The starting design is a 66-residue minibinder that sets one helix and a four-stranded sheet against its target, the substrate binding domain of a LysR protein from Sutterella. All structures and binding changes described here are computational predictions rather than experimental observations.

Target sequence: MLNLQQMKTFLAVIKCGSFTRAAHELNLTQPAVSGHIAALEEEFGMPLFNRTGRKVVLTDAGEILMRGARDIFYRVDDLKRELADLRALRGGMIRIGASKIVGVYMLPKIMMAFRDEFPDIELQISIHSAHTIVAQVEDNAYDLAIVGEGEQIASRNVGTKVIGEDEFVLVASPSHPLVQTPLVTVEELSNEPFILSGRLTASLISLTAQLADIGLNLKSSIEMDEAGAIKRAVEEGAGLAIISRSVVERELEQGRLCELRLDAPPFKRNILMLWRHDRRFSKNTEAFMRFLQKAFAENSKTF

Starting binder sequence: MWLPIIDVVNIILRHGYEPLLVLNPDEDSPDEVVLLERADGQRVLAIRRNGRWQFADLDERPIDLS

Modelled complex:
């Protein structure tokens, strides 16, 4: 019979990289930690760690047990949350991960609408880069996550669904001479400075390829890693940007930025909902999923 | 040789690389390491330090793809 405490000790040794540090973290002696590992190895008839040097190095059996033990404890945690949600009189909690543009510029209006209908449900939202969100979904950090399409999501542990699209728009300061041009040409843009993210993303690569297909090779004047900073720099006349409409929707409505129209197909990416693929959704999570899908089905103009 | 982001993207496109994995998940760091893979299975790194990029082999030794 598998012993949960021994498997917890096993995972702690892997996390800490040291039997001694794992013992400290667990409030056990180092001999007790070693005893737990020995008991697991005896149960399976196989070593779980290589005995070379002072480094913690897994055997093939250790790798298999590590993945299995993580899955077991994720399921235990999910079970505990399901029971805690059942005990809650009026609510519970939804843990949501979101990529930066989604979390900052798309989710807040959706959250307000959800809270108006479900005031007793607590929303906990964490915002990180898309690749961090995907890794955290794999580690069972969220009930649900939302990201823009881009980074590799080829994991058998992550379920995905396309729920909408994010449109990119070419923006300028209202004082920019091209604002007076009804349809901007590639030639007119060829010497214009652009403000780009300095992060290497699939969206930047795809956008650059699409622009090259129509003969536009971007000139970078400024690199800024944050969309809010990029739009501020465009407002001040530092250059042009191609940026998610959701980031600049208010500025476009207020006339603080102007959209330039380019004779080219629209630049779009999918918006994906993600989850750890083998989990069951709580009723709270299902309700929030319905709000997300409704909001994106009514299209991006309502963000 | 250390490059701005747009030159890195253009080199990636010319050689047919795709980003496969971000190896440095600390998003608060200005540094970044991205594993790139081409259709023939060749892999290289793109490494960002101090706001500039360099290509490297898997041992992090600089290479010239320009």
């Amino acid at each position: 019979m598998l012993n949960l405490q021994q498997m917890k000790t096993f995972l702690a040794v892997i996390k800490c990289g040291s039997f001694t540090r794992a013992a400290h973290e667990l409030n056990l002696t180092q001999p007790a930690v070693s005893g737990h590992i020995a008991a697991l190895e005896e149960e399976f008839g196989m070593p779980l760690f290589n005995r070379t040097g002072r480094k913690v190095v897994l055997t093939d059996a250790g790798e298999i047990l590590m993945r299995g033990a993580r899955d077991i404890f994720y399921r235990v945690d999910d079970l505990k949350r399901e029971l805690a949600d059942l005990r809650a009189l009026r609510g519970g909690m939804i843990r949501i991960g979101a990529s930066k543009i989604v979390g900052v510029y798309m989710l807040p209006k959706i959250m307000m609408a959800f809270r108006d209908e479900f005031p007793d449900i607590e929303l906990q939202i964490s915002i990180h880069s898309a690749h961090t969100i995907v890794a955290q979904v794999e580690d069972n950090a969220y009930d649900l996550a939302i990201v823009g399409e881009g980074e590799q999501i080829a994991s058998r542990n992550v379920g995905t669904k396309v729920i909408g699209e994010d449109e990119f728009v070419l923006v300028a300061s209202p004082s920019h001479p091209l604002v007076q041009t009804p349809l901007v040409t590639v030639e007119e843009l060829s010497n214009e400075p652009f403000i780009l993210s300095g992060r290497l993303t699939a969206s930047l690569i795809s956008l650059t390829a699409q622009l090259a297909d129509i003969g536009l090779n971007l000139k970078s004047s400024i690199e800024m890693d944050e969309a809010g900073a990029i739009k501020r720099a465009v407002e001040e006349g530092a250059g042009l940007a191609i940026i998610s409409r959701s980031v600049v929707e208010r500025e476009l409505e207020q006339g603080r930025l102007c959209e330039l129209r380019l004779d080219a197909p629209p630049f779009k990416r999918n918006i994906l909902m993600l989850w750890r693929h083998d989990r069951r959704f709580s009723k709270n999570t299902e309700a929030f999923m319905r709000f997300l899908q409704k909001a994106f089905a009514e299209n991006s103009k309502t963000f | 040789m250390w490059l701005p982001i747009i030159d890195v993207v253009n080199i990636i496109l010319r050689h047919g690389y795709e980003p496969l994995l971000v190896l440095n998940p600390d998003e608060d760091s200005p540094d970044e390491v991205v594993l790139l893979e081409r259709a023939d299975g060749q892999r290289v790194l793109a490494i960002r330090r101090n706001g500039r990029w360099q290509f490297a082999d898997l041992d992090e030794r600089p290479i010239d793809l320009s």

Residues numbered 100 and above belong to the target, and those with lower numbers to the binder. The binder's helix lays Ile5, Ile6, Val8, Val9, Ile12 and Leu13 across a largely hydrophobic surface that includes Leu196, Leu200, Leu204, Ile205, Thr208 and Leu218. From the sheet, Pro19 touches Ile205, Val22 meets His131, and Val34 and Trp53 lie against Leu200. Around these are polar contacts: Glu27 hydrogen bonds to His128 and Ser129, Glu32 pairs with Arg199, and Arg48 pairs with Asp225. Each candidate is made from the current lead and compared with it, beginning with this design.

V8L+R48Y is a poorer predicted binder than the start. On the helix, Leu8 contacts Leu200 just as valine did. On the third strand, Tyr48 rests against Arg199 but gives up the arginine's contact with Gly198 and its salt bridge to Asp225. Removing a positive charge near Arg199 might seem helpful, yet losing the salt bridge may cost more. The larger Leu8 could also contribute, since nearby Val9 and Ile12 each lose a contact. Neither mutation is kept.

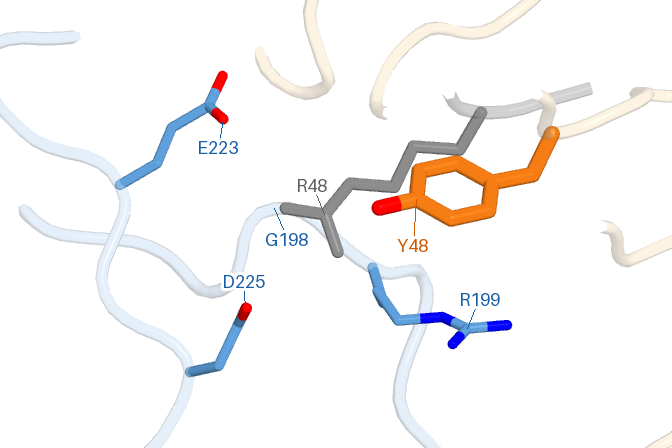
R48Y beside target Gly198, Arg199, Glu223 and Asp225, with the old side chain in gray, the new one in orange and target residues in blue. Each close-up shows one of several predicted models, with close polar atoms joined by dashes; the discussion ignores those that don't recur across predictions.

With P19A+D31V, predicted affinity decreases sharply. Ala19, on the first strand, still reaches Ile205, while loop residue 31 goes from grazing Arg199 to making no stable contact. The larger change is that the whole binder shifts: Val9 leaves Ile205 and Thr208, and Ile5 loses its backbone hydrogen bond to Glu223. The proline ring may help seat the binder better than a methyl group can, but this pair cannot separate that from the loss of Asp31.

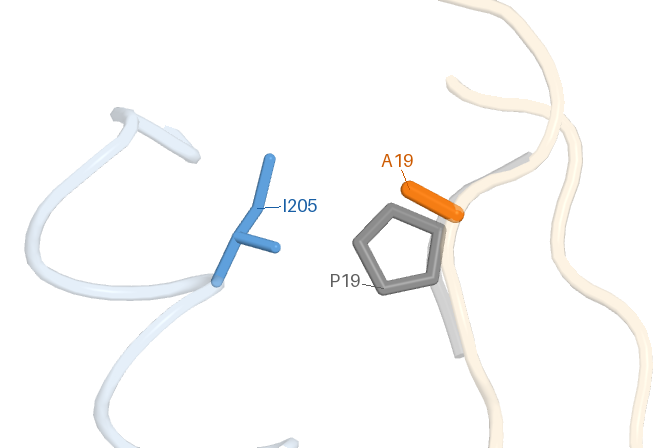
P19A near target Ile205, with the old binder superimposed on the new pose.

L21Q+E27D ranks higher and becomes the current lead. Position 21 has no lasting contact with the target as either leucine or glutamine. In the loop, Asp27 keeps the hydrogen bonds to Ser129 and adds one to Thr132, while those to His128 and Arg199 drop out. Trp53 also gains contact with Arg199. Aspartate is one carbon shorter than glutamate and less flexible, which may suit these closely spaced hydroxyl groups. That makes E27D the likelier contributor, though the two mutations are only tested together and both are carried forward.

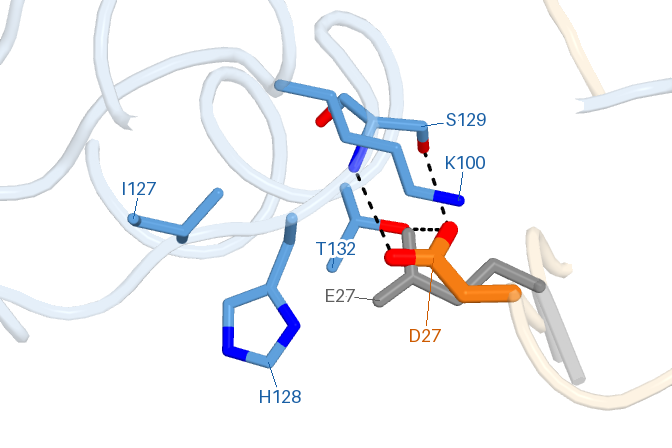
E27D among target Lys100, Ile127, His128, Ser129 and Thr132.

P19R+L35A is expected to reduce affinity. In the current lead, Pro19 sits against Ala202 and Ile205, whereas arginine only brushes Gly150 and Ile205. Position 35, on the second strand, has no regular target contact before or after. The binder moves, and Ile5 loses Leu200, Leu204 and its hydrogen bond to Glu223. A long, charged side chain probably fits this nonpolar spot badly, although trimming Leu35 could also disturb the binder's own packing.

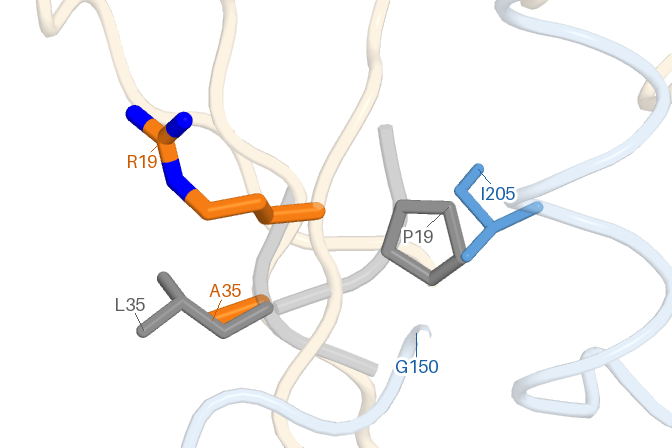
P19R+L35A with target Gly150 and Ile205, the old binder overlaid on the new pose.

R52Y ranks lower than the current lead. Arg52, on the fourth strand, is only marginally in touch with Glu223, and tyrosine makes no consistent contact at all. Its neighbor Trp53 loses contact with Arg199. The arginine may offer some attraction to the acidic Glu223 or help position the tryptophan, but these small changes do not fully explain the result.

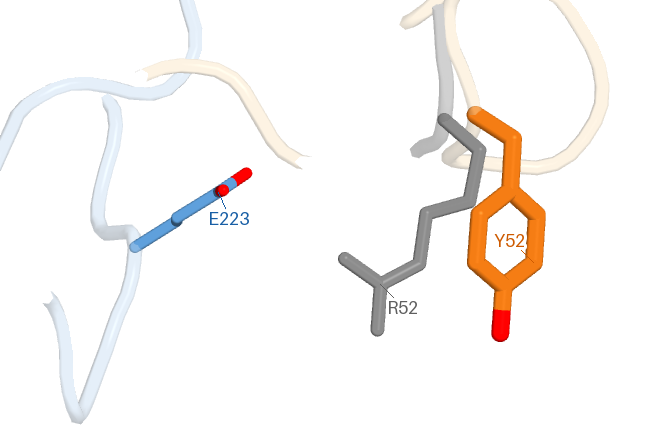
R52Y next to target Glu223.

I5L+D31E is a much poorer predicted binder. Leu5 retains Gly198, Leu200, Leu204 and the backbone hydrogen bond to Glu223, but its packing moves from Glu223 to Arg199. Glu31 loses the faint contact aspartate had with Arg199. Elsewhere, the hydrogen bonds from Ser29 to Arg199 and from Trp53 to the Gly198 backbone disappear. Both mutations look conservative, yet a different branch point or one extra carbon may be enough to unsettle the fit around this target loop. Either could be responsible.

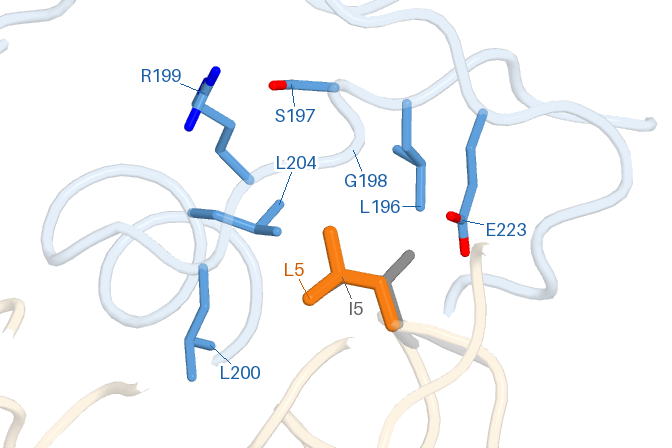
I5L surrounded by target Leu196, Gly198, Arg199, Leu200, Leu204 and Glu223.

W53K is expected to reduce affinity greatly. Trp53 hydrogen bonds to the Gly198 backbone and lies against Arg199 and Leu200, and with lysine there the binder can no longer be placed reliably on the target. Tryptophan combines a broad, rigid surface with a hydrogen bond donor in a fixed position. Lysine is thin and flexible and would bring positive charge close to Arg199. As this is a single mutation, it is good evidence that the modelled complex depends on Trp53.

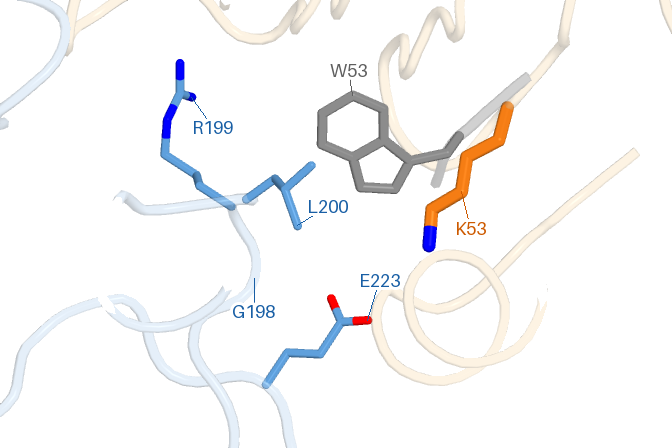
W53K with target Gly198, Arg199, Leu200 and Glu223.

For E32S+R48K, predicted affinity decreases. Ser32, on the second strand, cannot replace the glutamate's salt bridge to Arg199. Lys48 preserves a hydrogen bond that Arg48 makes to the Gly198 backbone in the current lead, but loses the salt bridge to Asp225. Asp27 and Ser29 shed some contacts too. Losing two ion pairs is a plausible cause, with the share of each unknown. Keeping a positive charge at position 48 does not by itself keep the pairing, perhaps because arginine's broad tip can reach more partners.

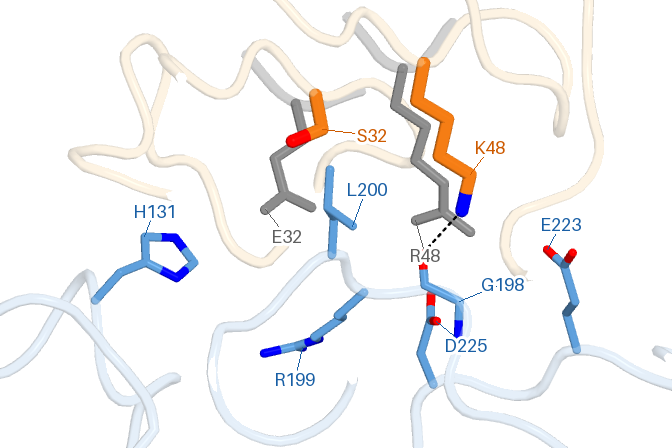
E32S+R48K near target Gly198, Arg199, Leu200, Glu223 and Asp225.

P19S+S29A ranks far lower. Ser19 makes only glancing contact with Gly150, Gln152 and Ile205, in place of proline's packing on Ala202 and Ile205. Ala29 still hydrogen bonds to Arg199, since that bond uses the binder's backbone. The pose slips much as it does with P19R+L35A, and Ile5 loses the same contacts. Three different pairs that replace Pro19 have now displaced the binder, which suggests that this position helps set the pose, though each includes a second mutation.

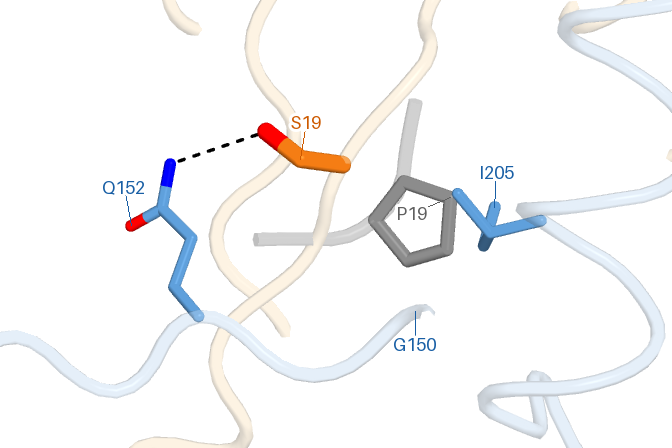
P19S with target Gly150, Gln152 and Ile205, the old binder aligned to the new pose.

With I5P+L13I, predicted affinity decreases steeply, and no dependable binding pose emerges. Ile5 had been touching Gly198, Leu200, Leu204 and Glu223, while Leu13 covered Ile205, Thr208 and Ala209. Proline is shorter than isoleucine and has no backbone NH, so it could compromise both the packing and the hydrogen bond to Glu223. Isoleucine at position 13 branches close to the backbone, which helices generally tolerate less well than leucine. The two effects cannot be told apart here.

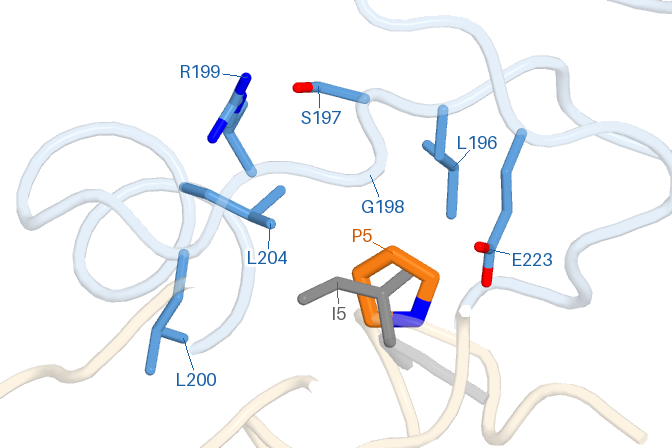
I5P beside target Leu196, Gly198, Arg199, Leu200, Leu204 and Glu223.

V22P+P25D is a far poorer predicted binder, and its position on the target is uncertain as well. In the current lead, Val22 rests on His131 and the loop residue Pro25 lightly touches His131 and Thr132. A proline within the first strand could interrupt the sheet's hydrogen bonding, while removing one from the loop could loosen the segment that presents Asp27. The problem may therefore lie in the binder's own shape as much as in its contacts.

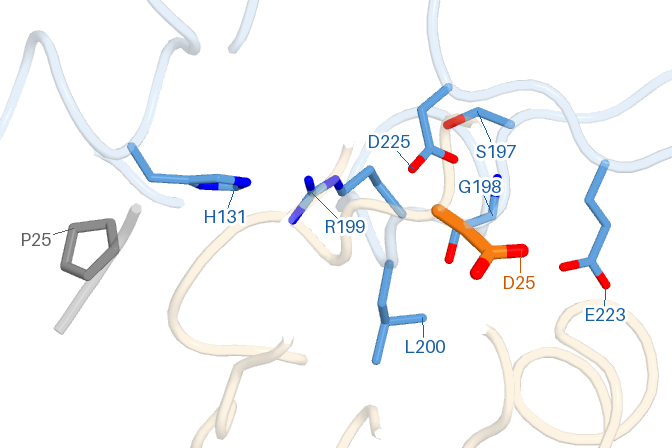
P25D with the variant overlaid on the earlier design's pose, showing target His131, Gly198, Arg199, Leu200, Glu223 and Asp225.

I6F ranks much lower. Phenylalanine keeps this helix position's contacts with Leu196 and Leu218 and adds Ser221, and new polar contacts link Glu32 to the Leu200 backbone and Arg48 to Glu223. However, the hydrogen bonds from Ile5 to Glu223 and from Trp53 to Gly198 are lost, so the added contacts come with a loss of existing ones. The ring is probably too bulky for the space and pushes the neighboring interactions out of alignment.

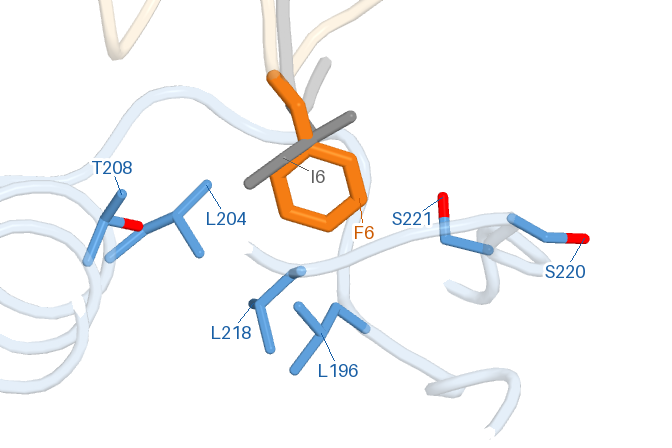
I6F among target Leu196, Leu204, Thr208, Leu218, Ser220 and Ser221.

I6Q is expected to reduce affinity. Glutamine stays against Leu196 but loses Leu218, and a new contact between Asp27 and Thr132 does not make up for it. A polar amide is likely a poor match for two leucines. Together with the larger penalty for phenylalanine, this suggests that position 6 needs both hydrophobic character and moderate size.

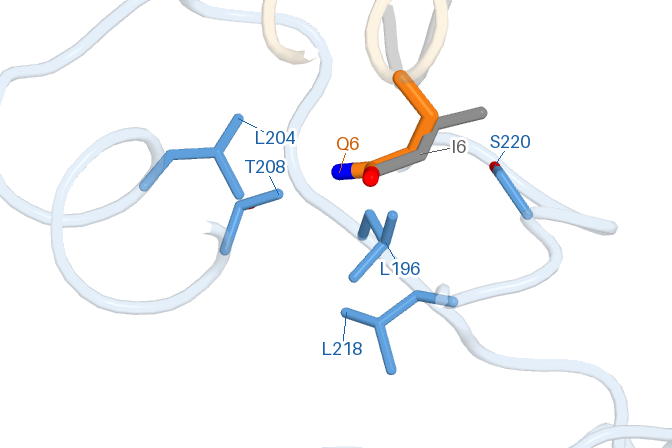
I6Q among target Leu196, Leu204, Thr208, Leu218 and Ser220.

With P19I, predicted affinity increases, and this candidate becomes the current lead. Where proline touched Ala202 and Ile205, isoleucine contacts Leu200, Thr201 and Ile205. Its branched, nonpolar side chain extends the hydrophobic patch already formed by the helix, and isoleucine is also well suited to a strand. The earlier losses with alanine, arginine and serine thus fit a need for hydrophobic bulk here, rather than for proline itself.

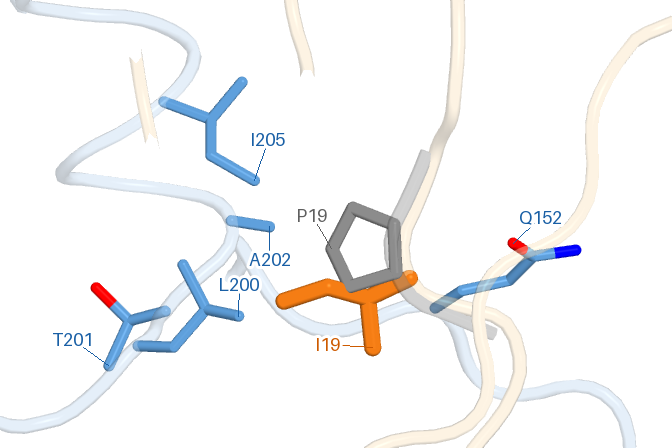
P19I with target Gln152, Leu200, Thr201, Ala202 and Ile205.

I19R is a markedly poorer predicted binder than the new lead. Arginine forms a salt bridge with Glu151 and a hydrogen bond to the Leu200 backbone, but abandons the packing against Leu200, Thr201 and Ile205. Pro25 also loses contact with Thr132. Polar interactions must compete with water, and these apparently do not repay the lost hydrophobic contact. Ile19 stays.

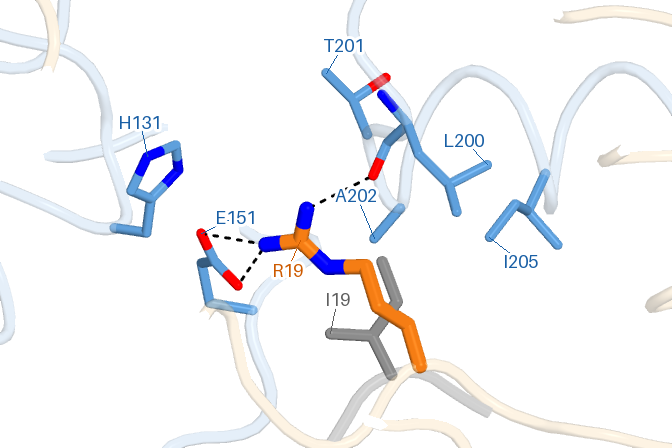
I19R near target His131, Glu151, Leu200, Thr201, Ala202 and Ile205.

The best design overall carries P19I+L21Q+E27D. It is a far better predicted binder than the start, and its interface is modelled with confidence.

Final binder sequence: MWLPIIDVVNIILRHGYEILQVLNPDDDSPDEVVLLERADGQRVLAIRRNGRWQFADLDERPIDLS

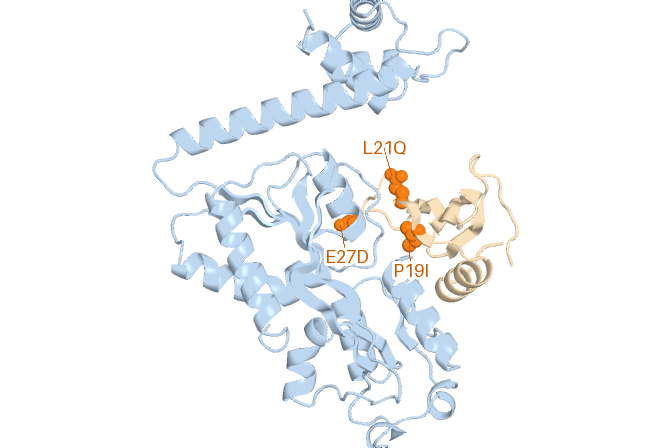
The final complex, with the target in pale blue, the binder in pale orange and the side chains that differ from the start as orange spheres.

For this target, the predictions favor closely fitted aliphatic side chains over the surface around Leu196, Leu200, Leu204 and Ile205. The helix supplies Ile5, Ile6, Val8, Val9, Ile12 and Leu13, and the sheet adds Ile19 and Val34. The clearest single-mutation evidence supports isoleucine at positions 6 and 19 and tryptophan at position 53, where it both covers the target loop and hydrogen bonds to Gly198. At the polar rim, paired mutations suggest a short acidic residue at position 27 for Ser129 and Thr132, glutamate at 32 for Arg199, and arginine at 48 for Asp225.

The predictions disfavor an aromatic ring or a polar amide at position 6, a charged residue at 19 (and probably a small one), and lysine at 53. They also suggest caution with new prolines in the helix or strands, and with replacing Asp31 or Arg52, even though those two make little direct contact. A new contact looks unlikely to help if it comes at the expense of the hydrophobic packing or the hydrogen bonds to Gly198 and Glu223.